Scientist: The target is an autophagy-related protein from Brassicaceae: MGIVVKSFKDQFSSDERLKESSNIIAKYPDRVPVIIEKYSNADLPDMEKSKFLVPRDMTVGHFIHMLSNRLQLDPSKALFVFVQNTLPQTAARMDSLYNTFKEEDGFLYMTYSTEKTFG

The starting design is a 69-residue minibinder: DEWEGEDTEADLRYWIAMYYVSIQYFRRALRRAGPGERAFKRAELRYSRRSYREFKRKLREYLRRARQQ

Modelled complex:
């Protein structure tokens, strides 16, 4: 089945996205809202859901491990997760990443791929 | 359109299982860690244990509230 998957920004206006991020942050102050999307040509499964509510003190490395399990990847498969075309350090905390790279709509956007380079 | 990681029963059970696996993983990783890795691996293990206990508490509270209805 050829399902066209629209990006989160294509599905929702900036006002809708800002309202949603503001509401969810108020409800879960110990979490940060993250949008996870596949790099368009990556040979990886699609994620069923793109919106993730991630504990603030989780490291990037732990989050990548969690994503790999959600995708049911073979342990030998490499998974690379990007923020604004940059690989974050695995020891960084998700709240630090969020505070640095969140967009004006209140979301942190991340892309997963099979390769270390973006593009 | 739904969120992953809210405090539903399914998500709480998923987090508990993930933190249990993470505890085992980081215990093994700490035993193999070199000098430059040890502090990071120890911090990850402490985080995983704390989070495991916290999510178990949340699940117990969730189930208690569900039985009262």
């Amino acid at each position: 089945m050829g399902i066209v998957v629209k990006s989160f920004k294509d599905q929702f206006s900036s006002d809708e996205r800002l309202k949603e991020s503001s509401n969810i942050i108020a409800k879960y102050p110990d979490r940060v809202p993250v949008i996870i999307e596949k790099y368009s040509n990556a040979d990886l499964p699609d994620m069923e859901k793109s919106k993730f509510l991630v504990p603030r003190d989780m490291t990037v490395g732990h989050f990548i491990h969690m994503l790999s399990n959600r995708l049911q990847l073979d342990p030998s498969k490499a998974l690379f997760v990007f923020v604004q075309n940059t690989l974050p350090q695995t020891a960084a905390r998700m709240d630090s990443l969020y505070n640095t790279f969140k967009e004006e709509d209140g979301f942190l956007y991340m892309t997963y791929s099979t390769e270390k380079t973006f593009g | 359109d739904e969120w992953e990681g809210e405090d539903t029963e399914a998500d709480l059970r998923y987090w508990i299982a993930m933190y249990y696996v993470s505890i085992q993983y980081f215990r093994r990783a700490l035993r193999r860690a070199g000098p430059g890795e040890r502090a990071f691996k120890r911090a990850e293990l402490r985080y995983s244990r704390r989070s495991y206990r916290e999510f178990k508490r949340k699940l117990r509270e969730y189930l208690r509230r569900a039985r009262q209805q």

How does it sit?

Colleague: All structures and outcomes here are computed, not measured. The binder's acidic opening loop pairs with a target strand at K51 and L53, tucking its own W3 among target residues including I24, P33 and F107. Two binder helices cover the target's surface around M58, H62 and M66. Each trial is compared with the template, the best design so far.

Scientist: Does Y47K strengthen the binder's hold?

Colleague: No, predicted binding stays roughly where it was, so the template stands. Y47, in the second helix, hydrogen-bonds to target D57 and rests against M58 and H62. Lysine gives that up and approaches the target's like-charged R93. New contacts elsewhere, including a salt bridge from binder D11 to target R70, may compensate.

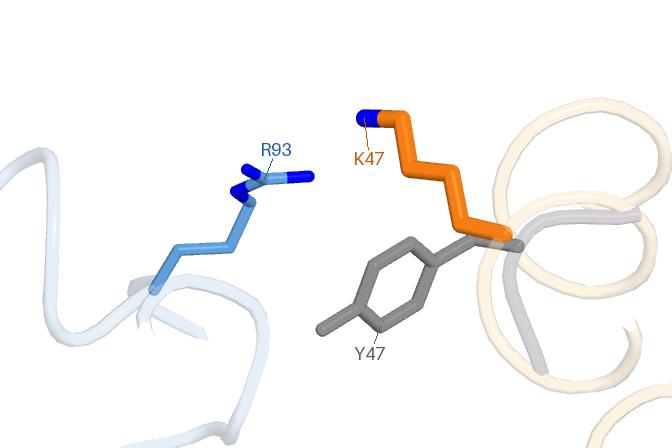
Y47K near target R93, with the old binder laid onto the new pose, the old side chain gray, the new one orange and target residues blue. Each close-up shows one of several predicted models, with close polar atoms joined by dashes; a bond that most other predictions lack is treated as absent in the text.

Scientist: True or false: Y19F/F55Y binds less tightly than the template.

Colleague: False; it is predicted to bind more tightly and becomes the template. In the first helix, position 19 sheds its hydroxyl but still lies against target M58 and H62. In the second, F55 leaned on target R31, whereas tyrosine only grazes R31 and P55. These contacts don't explain the gain, and neither mutation can take sole credit.

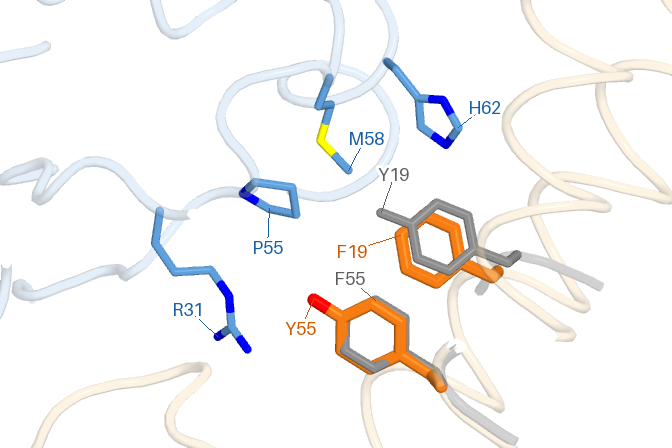
Y19F/F55Y with target R31, P55, M58 and H62.

Scientist: Does E2D retain, exceed or fall short of the template's binding?

Colleague: It retains it in the predictions and isn't adopted. The loop glutamate forms a salt bridge with target K49, while the shorter aspartate hardly reaches K49 or K51. That bridge seems dispensable.

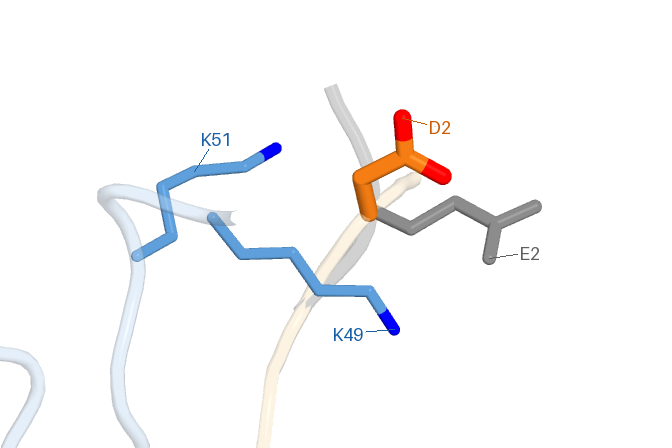
E2D with target K49 and K51.

Scientist: What affinity change is expected for D7F/Y55F?

Colleague: A large decrease. Loop residue D7 bridges to target R31 and contacts Y28, including through a backbone hydrogen bond. Phenylalanine removes its charge, while position 55 reverts to its starting residue. The variant can't be placed reliably, so blaming the lost bridge is an inference.

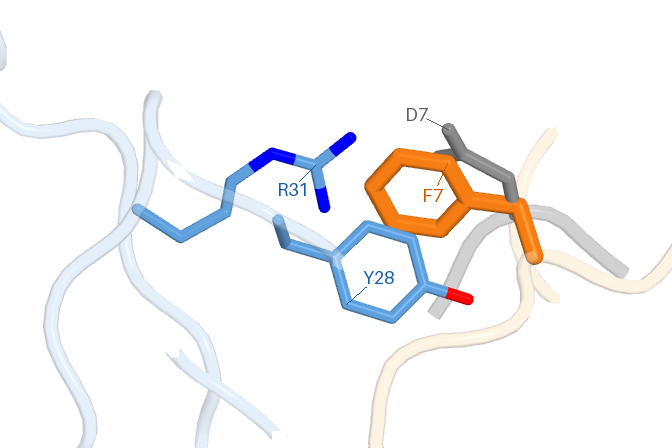
D7F laid onto the earlier pose, with target Y28 and R31.

Scientist: Does D7R/M18L strengthen binding?

Colleague: No, predicted binding gets far weaker, with no dependable pose. Arginine would bring positive charge toward target R31, and leucine reshapes a first-helix contact with target M66 and N69. Repulsion is plausible, but the two effects aren't separated.

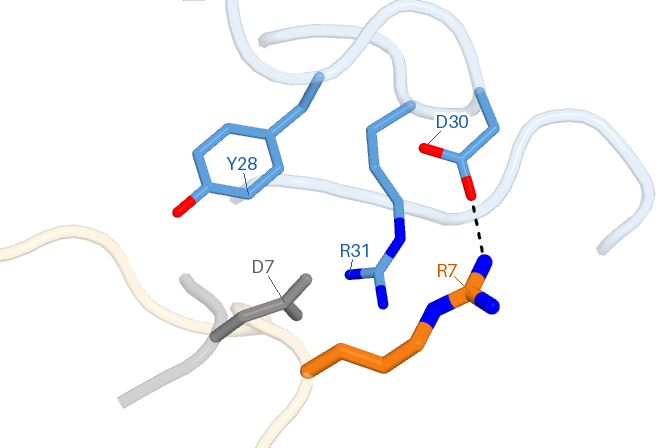
D7R with target Y28, D30 and R31.

Scientist: True or false: D1Y/E4Q binds less tightly than the template.

Colleague: True, far less tightly by prediction, and its placement is uncertain. Binder D1 makes a backbone hydrogen bond with target K51. Binder E4 pairs with the target strand and forms a salt bridge to R70, which neutral glutamine cannot. Losing two acids beside this basic surface may be the cause.

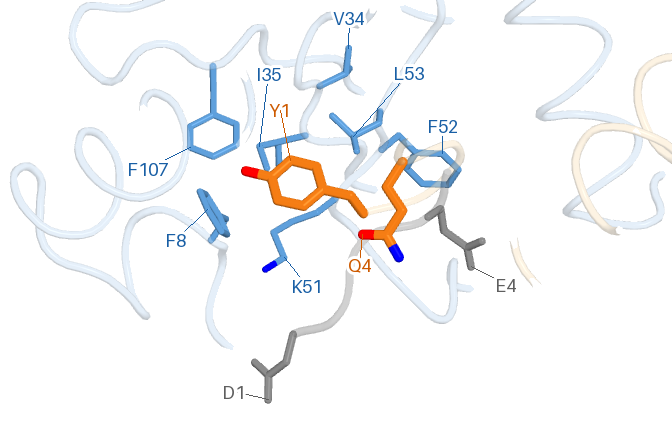
D1Y/E4Q laid onto the earlier pose, with target residues including K51, F52 and L53.

Scientist: Does D7Y retain, exceed or fall short of the template's binding?

Colleague: It is predicted to fall far short, without a trustworthy pose. This mutation isolates position 7. All three replacements tried there remove the acid, suggesting that its pairing with target R31 matters.

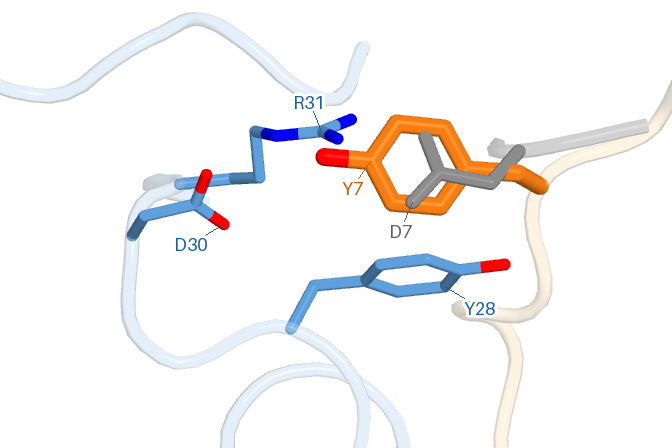
D7Y laid onto the earlier pose, with target Y28, D30 and R31.

Scientist: What is the expected affinity change for W3H?

Colleague: A large decrease. Tryptophan fills a largely hydrophobic target pocket and hydrogen-bonds to E20 there. Histidine is smaller and more polar, so it probably fills the pocket poorly, though no reliable pose shows this.

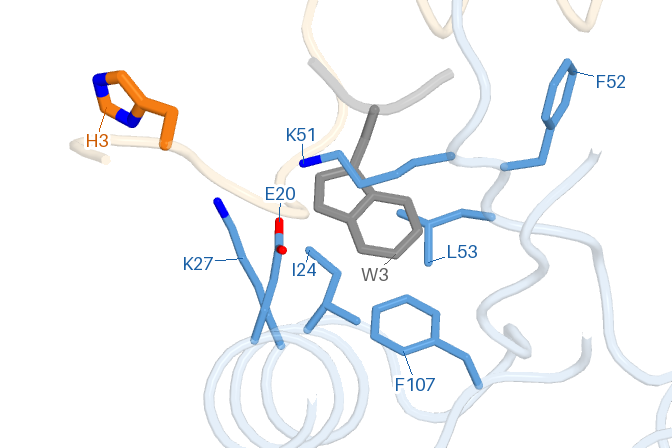
W3H laid onto the earlier pose, with target residues including E20, I24, L53 and F107.

Scientist: Does W3Y/M18F tighten the hold?

Colleague: No, modelled binding gets weaker. Tyrosine keeps the bond to target E20 and most pocket contacts, but misses P33. Binder F18 adds target H62 and H65 to methionine's contacts. Incomplete pocket filling could explain the loss, though either mutation may contribute.

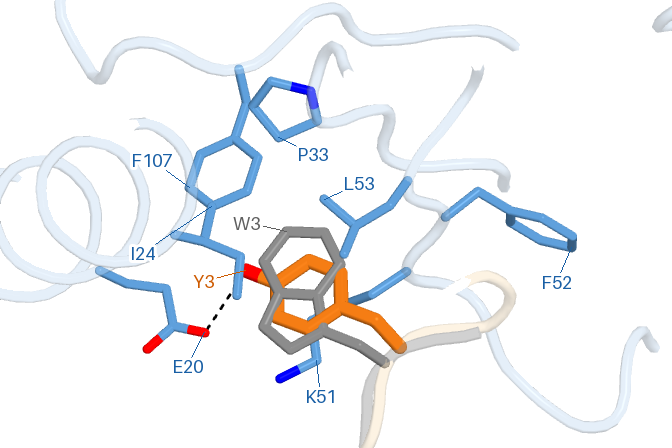
W3Y with target residues including E20, I24, P33 and F107.

Scientist: True or false: F19I binds less tightly than the template.

Colleague: True, as predicted here. The ring lies against target M58 and H62, while isoleucine only brushes M66. Binder E44 also loses its hydrogen bond to target H62 and its packing with T59. This patch seems to need an aromatic ring's reach.

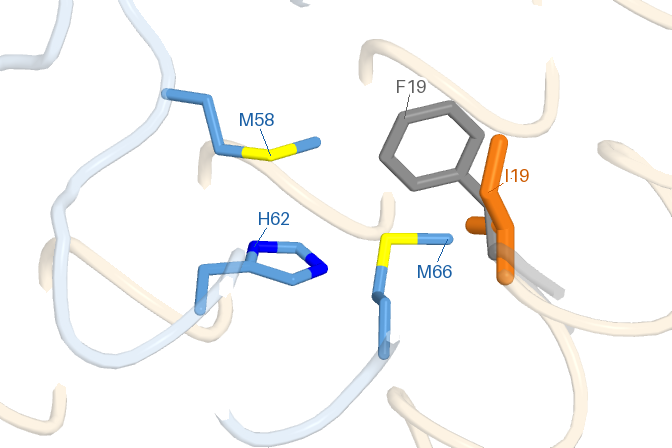
F19I with target M58, H62 and M66.

Scientist: Does E44I match, exceed or fall short of the template?

Colleague: Its computed binding falls short. From the second helix, glutamate hydrogen-bonds to target T59 and H62. Isoleucine touches H62 but its side chain can make neither bond, which likely accounts for the drop.

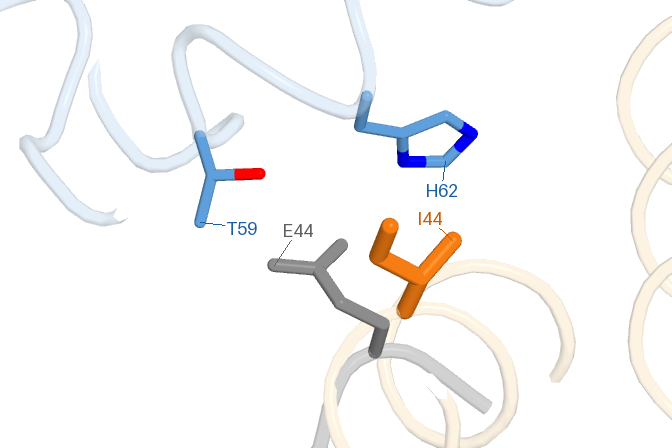
E44I with target T59 and H62.

Scientist: What affinity change is expected for F40S?

Colleague: An increase, making this the template. The second-helix phenylalanine rested on target A91, and serine has no lasting contact. Elsewhere, target K49 gains a backbone hydrogen bond with binder W3 and a salt bridge with binder D11. Removing the ring may let the binder settle differently.

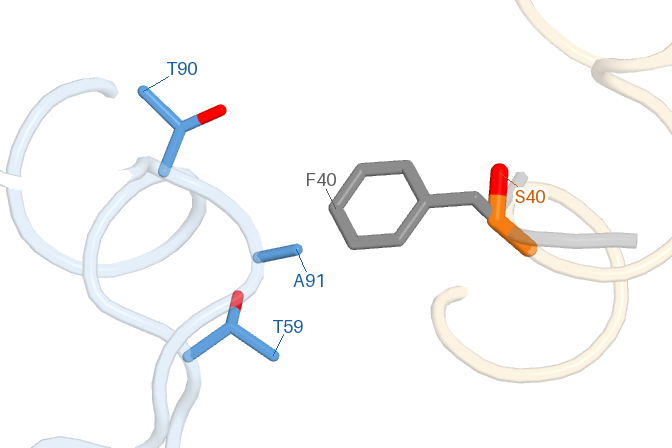
F40S with target T59, T90 and A91.

Scientist: Does E6D strengthen binding?

Colleague: No, predicted binding gets far weaker. The loop glutamate bridges to target K27 and both hydrogen-bonds to and lies against Y28. Aspartate, one carbon shorter, makes only a backbone hydrogen bond to Y28, and neighbouring binder residues lose contacts too. Charge apparently needs sufficient reach here.

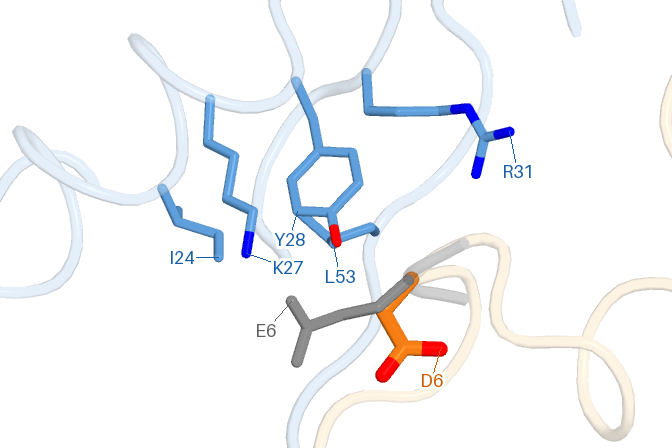
E6D with target residues including K27, Y28 and R31.

Scientist: True or false: Y14Q binds less tightly than the template.

Colleague: False; it is modelled to bind more tightly and is carried forward. The first-helix tyrosine pressed against target R70 and hydrogen-bonded to it, whereas glutamine scarcely meets it. The contacts offer no clear reason for the improvement.

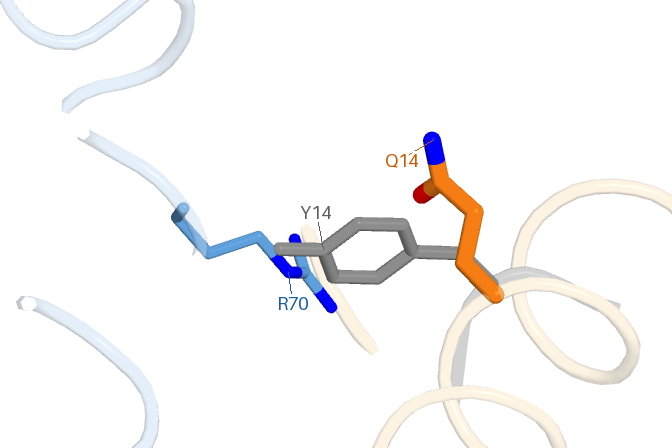
Y14Q with target R70.

Scientist: Does W15Q/V21F retain, exceed or fall short of the template's binding?

Colleague: It falls far short in the predictions. Both positions are in the first helix. W15 covers target P55 and M66, while glutamine merely skims M66. Phenylalanine turns valine's glancing contact with target H65 and N69 into packing. Lost hydrophobic cover is a likely cause, but neither mutation is tried alone.

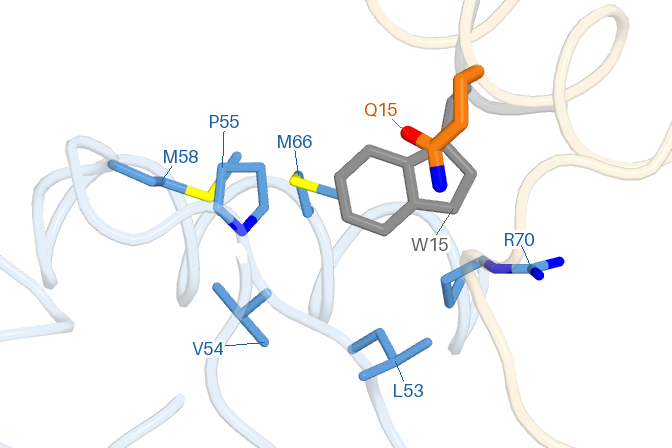
W15Q with target residues including P55, M58 and M66.

Scientist: What is the expected affinity change for E6Y/Y25I?

Colleague: A large decrease, with no credible pose. Tyrosine at position 6 cannot form the salt bridge to target K27, and isoleucine removes a first-helix ring that rests on target H65. The result fits E6D, although both changes could matter.

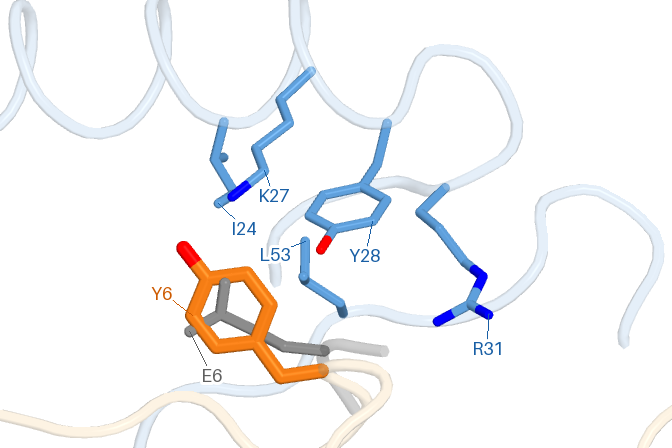
E6Y laid onto the earlier pose, with target residues including K27, Y28 and R31.

Scientist: Does Y25Q strengthen the hold?

Colleague: No, computed binding gets weaker. Glutamine still contacts target H65 and adds hydrogen bonds to H65 and N69. Such bonds compete with water and may be worth less than tyrosine's broad ring.

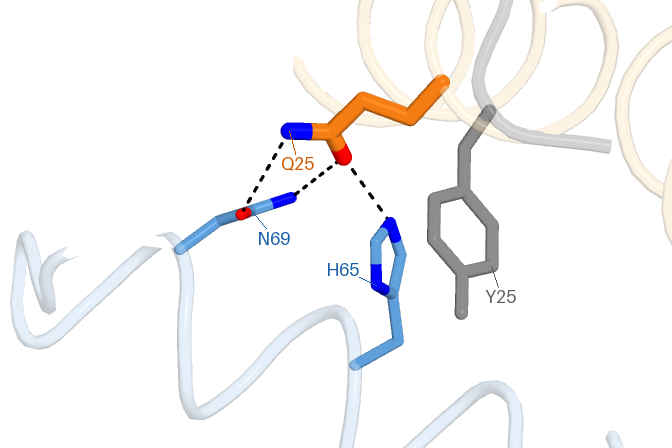
Y25Q with target H65 and N69.

Scientist: Which design ranks best overall?

Colleague: Y14Q/Y19F/F40S/F55Y, which has a confidently modelled interface and is predicted to bind far better than the start: DEWEGEDTEADLRQWIAMFYVSIQYFRRALRRAGPGERASKRAELRYSRRSYREYKRKLREYLRRARQQ

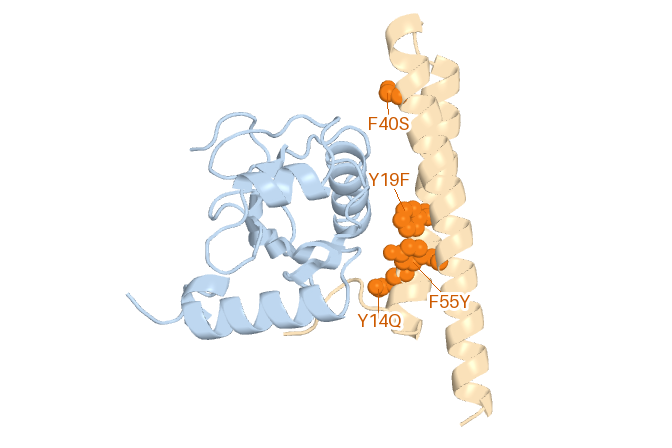
The final complex, with the target pale blue, the binder pale orange and side chains differing from the start as orange spheres.

Scientist: What does this target want from a binder?

Colleague: The predictions favor an acidic loop with W3 in the hydrophobic pocket, E4 along the target strand, E6 reaching target K27 and D7 pairing with target R31. On the binder's helices, they favor aromatics at 19, 25 and probably 15, and a hydrogen-bonding glutamate at 44. Smaller polar residues do better than the original rings at 14 and 40, while positions 2 and 47 tolerate the changes tried. They argue against shrinking W3, shortening E6, removing the charge at D7, or giving up the rings facing target M58, H62 and H65.